The starting design was a nanobody against a PepSY domain-containing protein from the Rhizobium/Agrobacterium group, with its CDR3 loop lying along a target strand beside a helix.

Target sequence: MFKTALAGALTLAALSSLALSSPALADDDNAACTKEPKAKWMTTEAISAKAVAAGYKDVKKVKVEGTCYEVYAKTAKNERAEVVMNPMTGDVVKVETSE

Starting nanobody: QVQLVESGGGLVQAGGSLRLSCAASGSFFSDNKMGWYRQAPGKERELVAAISRGGSTTYADSVKGRFTISRDNAKNTVYLQMNSLKPEDTAVYYCNFSETYYKGGTEEVDFYWGKGTPVTVSS

Folding the sequences together gives this model.
């Protein structure tokens, strides 16, 4: 019959890109990036340096968003990027780009 | 918006001195820092020195005792006095201005960067 439709949905279960999420973390949940208090977070200067090391440029803003830093920068292609980063590790958790 | 104008770079012999200046213009929040970063070819940009509006300073270990950062709050100008220069100090030096403010209860930090001023220390 239409094996392709179900196979497509099952390959979208390859949304195991959920593997990008820390267990039990979502962007708007209590511990989206960290459970550590803000006093223990790396500085905004340090997180911006981590963003540059990850290949982003022109960091213009760092915003505290829940338990995360949101870093506003450019991709190498000069696209605007909102880079969500773990303030304890500097790991990139999520990236949204726009022209 | 904040604009930065850098000056004072150039070519100097090892053991010499340079003074960098960077003037910030525009509208500012009072919680701000100014500083200098540098980037040598093929290396990551690194902090050299930073100074808060209140005068608190931070220096990279590699420049302590040789470089002095200062600022004139009335002019919103930061200075880097670089003494006893070494070839290893050769880099493009970038002025940085950052400011912290709250918008809708959320902390935000804006970063502004100068275009960079090259410093070459010949041996």
């Amino acid at each position: 019959m239409f094996k392709t439709a179900l196979a497509g949905a099952l390959t979208l279960a390859a949304l195991s890109s959920l593997a990008l999420s820390s267990p039990a973390l979502a962007d708007d949940d209590n511990a989206a990036c960290t459970k550590e208090p803000k006093a223990k977070w790396m500085t905004t200067e340090a997180i911006s340096a981590k963003a540059v090391a990850a290949g982003y440029k022109d960091v213009k803003k760092v915003k505290v968003e829940g338990t995360c830093y949101e870093v506003y920068a450019k991709t190498a292609k000069n696209e605007r990027a909102e880079v969500v980063m773990n303030p304890m590790t500097g790991d990139v958790v999520k990236v949204e780009t726009s022209e | 918006q904040v604009q930065l104008v850098e000056s004072g770079g150039g070519l100097v012999q090892a053991g010499g001195s340079l003074r960098l200046s960077c003037a910030a213009s525009g509208s500012f929040f009072s919680d701000n820092k100014m500083g200098w970063y540098r980037q040598a070819p093929g290396k990551e940009r690194e902090l050299v020195a930073a100074i808060s509006r209140g005068g608190s300073t931070t220096y990279a270990d590699s420049v302590k005792g040789r470089f002095t950062i200062s600022r004139d709050n009335a002019k919103n100008t930061v200075y880097l006095q670089m003494n006893s220069l070494k070839p290893e100090d050769t880099a493009v030096y970038y002025c940085n201005f950052s400011e912290t403010y709250y918008k809708g209860g959320t902390e935000e930090v804006d970063f502004y960067w100068g275009k960079g001023t090259p410093v070459t220390v010949s041996s």

The structures and binding outcomes described here were all predicted, not measured. Residues are numbered sequentially along each chain, not by an antibody scheme.

Nanobody residues Glu107, Val109 and Phe111 formed backbone hydrogen bonds with target Val64, Val62 and Lys60, respectively, much like an added strand in a sheet. Phe111 also rested its ring between the target's strand and helix. Salt bridges surrounded this pairing, joining nanobody Lys33 to target Glu45, Glu107 to target Lys38, and both Glu108 and Asp110 to target Lys61.

The first candidate, Val109Ile/Phe111Tyr, changed the valine that lay against target Thr44 and the ring that touched target Thr44, Glu45 and Val59 through Val62. Predicted affinity was lower than for the starting parent sequence. No reliable pose emerged, though both substitutions added bulk and may have crowded the site.

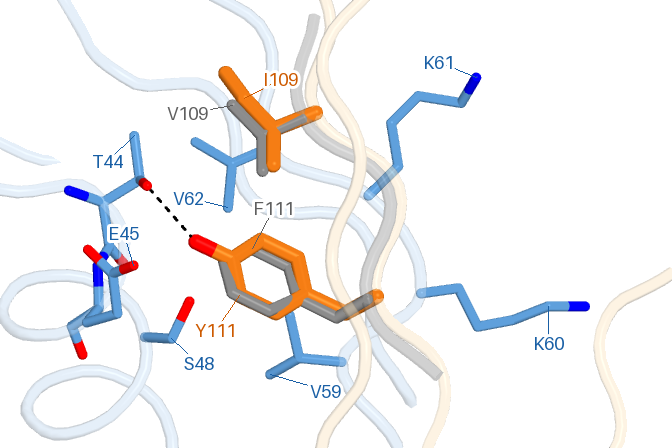
Val109Ile and Phe111Tyr are shown near target Thr44, Glu45 and Val62, with old side chains gray, new ones orange and target residues blue. The close-ups each come from a single predicted structure, whose polar contacts are dashed; only those that persist from model to model count as bonds in the text.

Thr106Gln/Glu108Gln/Phe111Tyr altered the same ring and two residues that leaned on target Lys63, including the glutamate paired with target Lys61. The calculation disfavored it. The nanobody's placement was again uncertain, casting suspicion on the shared tyrosine without isolating it.

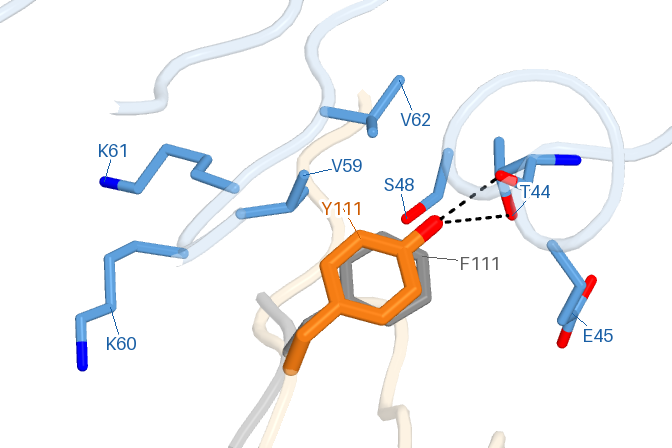
Phe111Tyr is shown beside target Glu45, Ser48 and Val59.

Glu107Tyr/Phe111Arg replaced the salt-bridge partner of target Lys38 along with the ring between helix and strand. It was computed to be strongly unfavorable. No dependable pose was found; a charged arginine may have been a poor substitute for nonpolar packing, and losing the acid could have contributed.

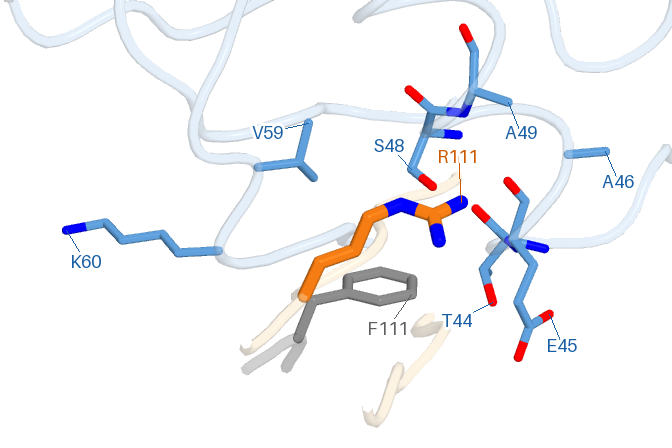
Phe111Arg is overlaid on the parent's pose near target Glu45, Ser48 and Lys60.

Next, Thr106Asp/Phe111Ile changed the threonine against target Lys63 and the phenylalanine ring. Predicted affinity was about the same, and the parent sequence was retained. Ile111 kept the backbone bond to target Lys60 without the ring's packing, while Asp106 sat near the like charge of target Glu65. These contacts did not explain why the pair was tolerated.

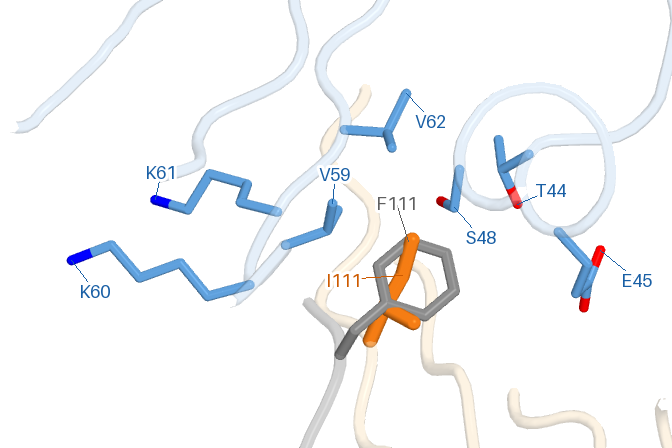
Phe111Ile appears with target Thr44, Val59 and Lys60.

Thr106Gln/Phe111Glu revisited those two packing residues and was disfavored by the calculation. The complex was too uncertain to read, but an acid at 111 could plausibly have been repelled by target Glu45.

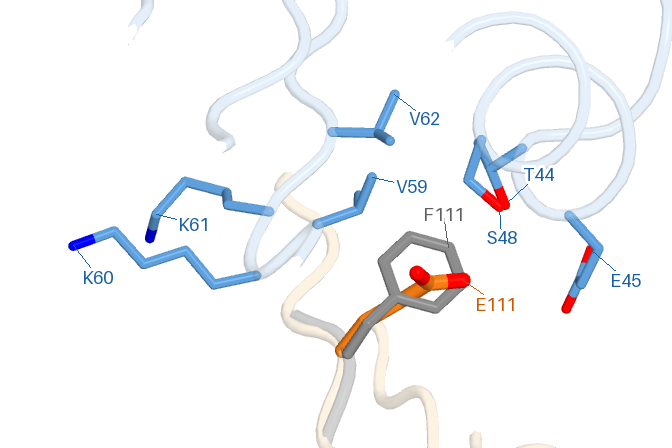
Phe111Glu is laid onto the parent's pose beside target Glu45, Val59 and Lys60.

In Ser98Leu/Glu107Gln, the outgoing serine only grazed target Glu45, while the glutamate contacted target Lys38 and Val64. Predicted affinity was higher, and this became the parent sequence. Leu98 packed against Glu45, and Gln107 kept the Val64 contacts while trading the salt bridge for a hydrogen bond to Lys38. Fuller packing on the helix was a plausible reason, although neither substitution was tested alone.

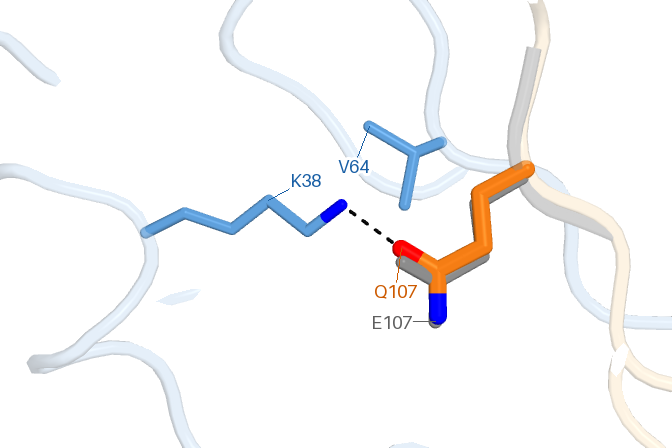
Glu107Gln is shown with target Lys38 and Val64.

Lys33Gln/Tyr102Ile/Val109Glu changed the lysine paired with target Glu45, a tyrosine without lasting target contact, and the valine against target Thr44. The calculation strongly disfavored it and gave no trustworthy pose. Losing a salt bridge while pushing a charge into a packed position may have been costly.

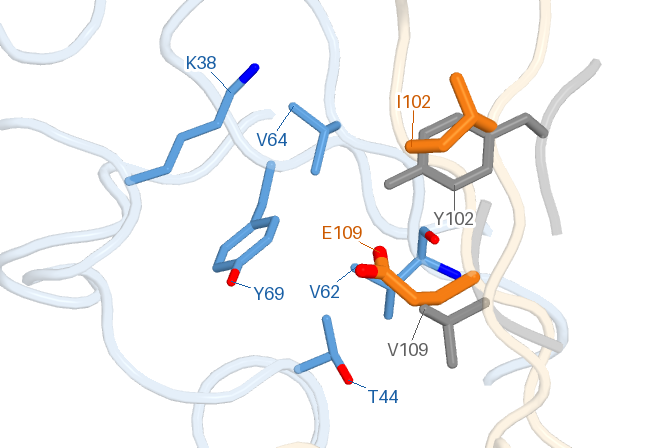
Val109Glu and Tyr102Ile are drawn with target Thr44, Val62 and Tyr69.

Phe29Lys/Val109Thr combined a CDR1 position that had no regular target partner with the same valine beside target Thr44. This candidate was computed to be favorable, and both substitutions were carried forward. Lys29 made no lasting contact either, but Thr109 preserved the valine's packing and backbone pairing while adding a hydrogen bond to Thr44. Threonine offers a hydroxyl on a valine-like shape, which may explain the gain, though Lys29 could have helped indirectly.

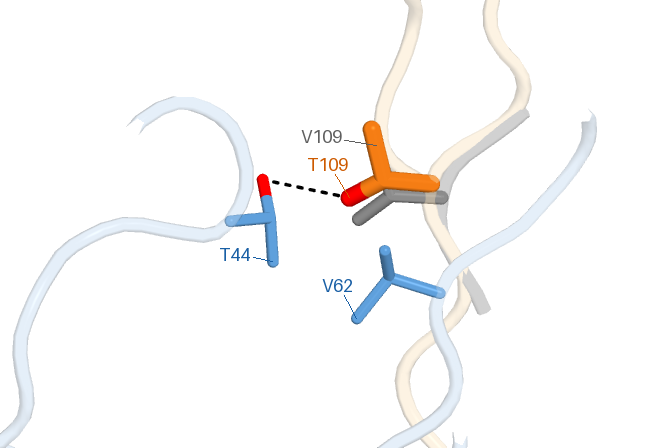
Val109Thr appears beside target Thr44 and Val62.

Lys33Arg/Glu108Ile replaced the salt-bridge partners of target Glu45 and Lys61. The calculation showed no clear preference, so the parent sequence stood. Arg33 maintained its bridge and Ile108 lay against target Lys61 and Lys63, while nanobody Tyr101 lost its hydrogen bond to Lys61. Lysines have long hydrocarbon stems, and packing on them may have offset the lost polar contacts.

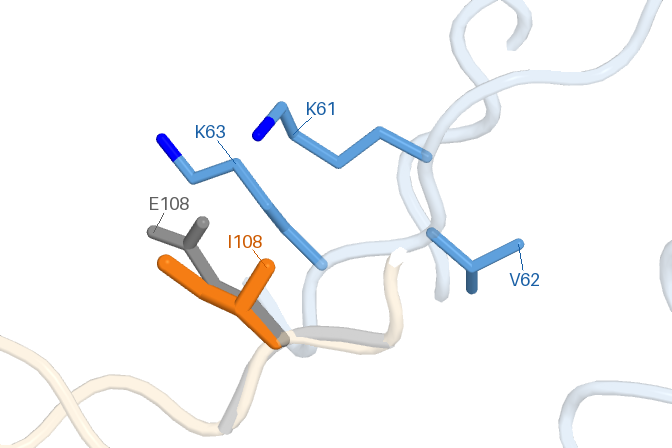
Glu108Ile is shown against target Lys61, Val62 and Lys63.

With Leu98Lys/Glu108His, the residues exchanged were the leucine on target Glu45 and the glutamate spanning target Lys61 and Lys63. Predicted affinity was much lower. No clear binding mode remained, leaving it uncertain whether losing leucine or placing histidine among lysines mattered more.

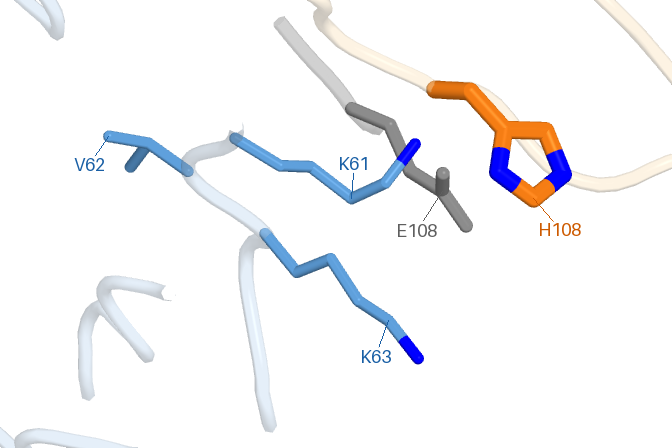
Glu108His is superimposed on the parent's pose near target Lys61 and Lys63.

Lys33Asn/Glu108Trp returned to the residues bridging to target Glu45 and Lys61. It was computed to be roughly neutral and was not kept. Asn33 only brushed Glu45, whereas Trp108 spread across target Lys61, Lys63 and Tyr72, and nanobody Thr106 gained a hydrogen bond to the target's Val64 backbone. Nanobody Tyr101 and Asp110 lost their polar links to Lys61, so gains and losses may have cancelled.

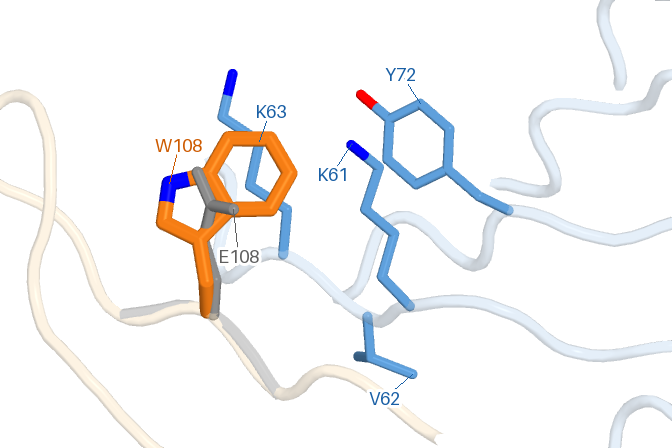
Glu108Trp is drawn with target Lys61, Lys63 and Tyr72.

Leu98Lys/Gln107Ile changed the side chains resting on target Glu45 and Val64, and was strongly disfavored by the calculation. Lys98 still touched Glu45 but formed no salt bridge, while Ile107 kept its backbone bond to Val64 and lost the packing. Both candidates carrying Lys98 had fared badly, suggesting that a nearby acid was not enough to make lysine suitable there.

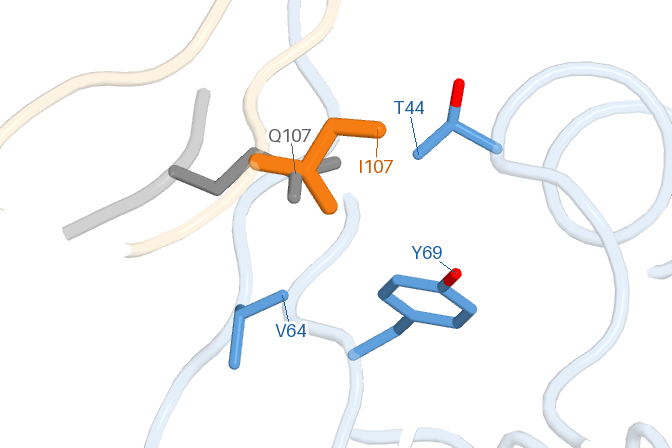
Gln107Ile appears near target Thr44, Val64 and Tyr69.

Thr106Ser/Glu108Pro replaced a threonine that by then leaned on target Val64 and the glutamate paired with target Lys61. The result was computed to be highly unfavorable, with no settled pose. Proline restricts the backbone and lacks an amide hydrogen, so it probably distorted the segment pairing with the target strand.

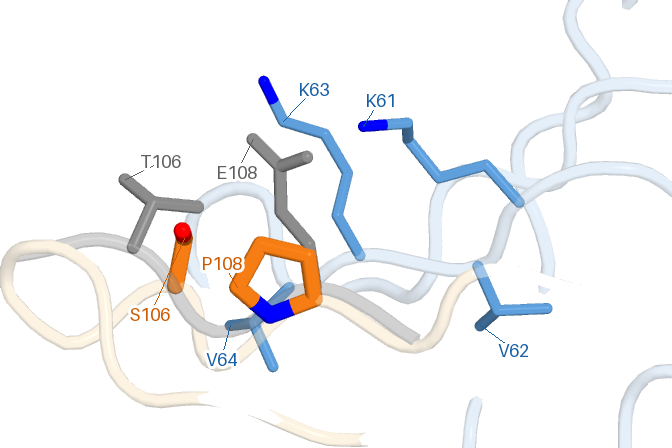
Thr106Ser and Glu108Pro are shown along target Lys61 through Val64.

Lys33Arg/Thr58Glu/Glu108Ile again changed the partners of target Glu45 and Lys61, plus a CDR2 threonine with no persistent target contact. Predicted affinity was essentially unchanged, and the parent sequence stayed. Arg33 and Ile108 behaved as before, and Glu58 found no stable partner. Nanobody Tyr37 gained a hydrogen bond to Glu45 while Tyr101 lost its bond to Lys61, apparently another even trade.

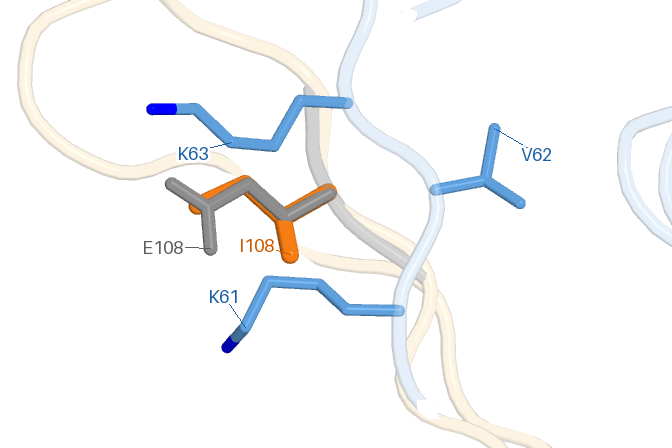
Glu108Ile is drawn beside target Lys61 and Lys63.

Leu98Thr/Phe111Tyr altered two residues touching target Glu45, with the ring also contacting target Ser48, Val59, Lys60 and Val62. Predicted affinity was far lower, and the nanobody could not be placed reliably. Threonine may have been too short to replace leucine's packing. Every candidate with Tyr111 had also lost ground, hinting that its hydroxyl fitted poorly, though it never appeared alone.

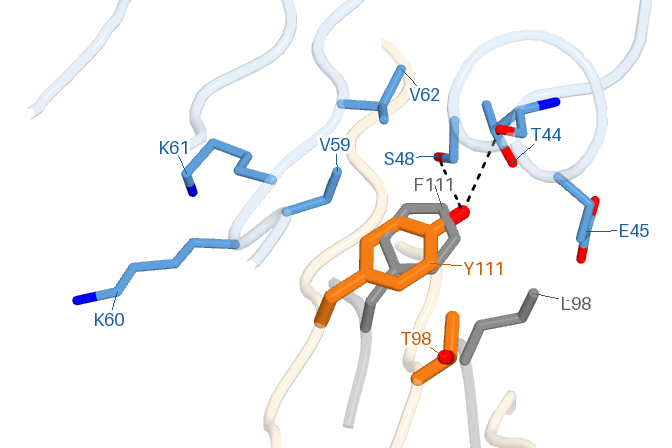
Leu98Thr and Phe111Tyr are shown with target Glu45, Ser48 and Val59.

Glu99Gln/Tyr102Leu/Glu108Ile changed two CDR3 residues without sustained target contacts and the glutamate against target Lys61 and Lys63. The calculation favored it, making it the parent sequence. Ile108 packed on both lysines, nanobody Tyr101 again lost its hydrogen bond, and neither Gln99 nor Leu102 engaged the target consistently. The contacts did not explain the gain. Since earlier Ile108 candidates were neutral, the other two substitutions may have helped through loop shape or charge.

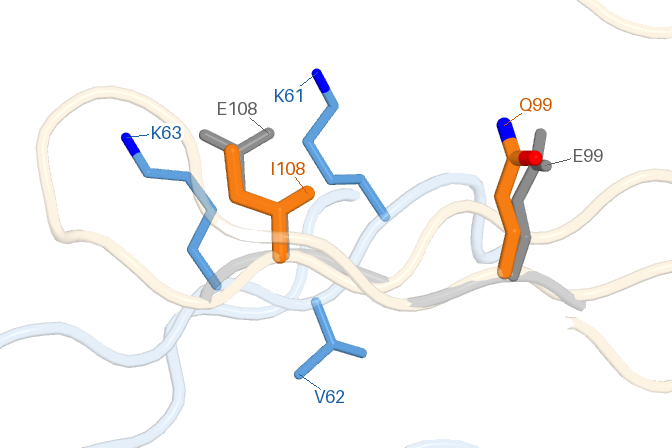
Glu108Ile and Glu99Gln are drawn with target Lys61, Val62 and Lys63.

That candidate was the best overall, carrying Phe29Lys/Ser98Leu/Glu99Gln/Tyr102Leu/Glu107Gln/Glu108Ile/Val109Thr. The calculation strongly favored it over the starting design, with moderate confidence in its interface.

Final nanobody: QVQLVESGGGLVQAGGSLRLSCAASGSFKSDNKMGWYRQAPGKERELVAAISRGGSTTYADSVKGRFTISRDNAKNTVYLQMNSLKPEDTAVYYCNFLQTYLKGGTQITDFYWGKGTPVTVSS

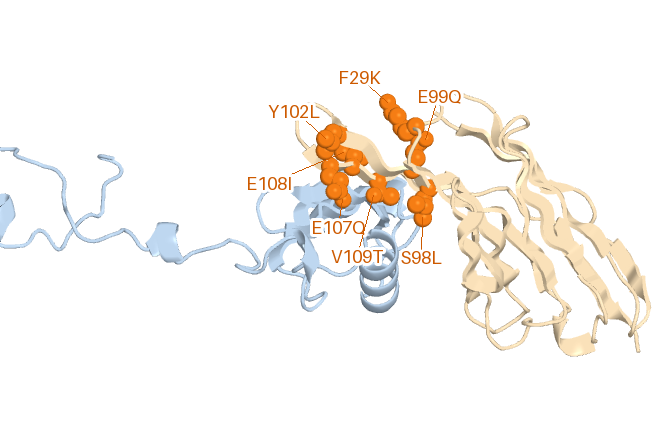
The final complex is shown with the target pale blue, the nanobody pale orange and side chains that differ from the start as orange spheres.

For this target, the predictions favored a binder whose positions 107, 109 and 111 paired backbone to backbone with target Val64, Val62 and Lys60. The preferred combination put glutamine at 107, a small hydroxyl-bearing threonine at 109 beside target Thr44, and a nonpolar residue at 111, where phenylalanine packed broadly and isoleucine was tolerated. Against target Glu45, it offered leucine at 98 and lysine at 33, although arginine and asparagine at 33 appeared in neutral candidates. Position 108 could meet the target's lysines with either an acid or a sizeable hydrophobic side chain.

The predictions argued against tyrosine or a charge at binder position 111, glutamate or isoleucine at 109, lysine or threonine at 98, tyrosine or isoleucine at 107, glutamine at 106, and proline, histidine or glutamine at 108. Each came with other substitutions, so these cautions rest on combinations.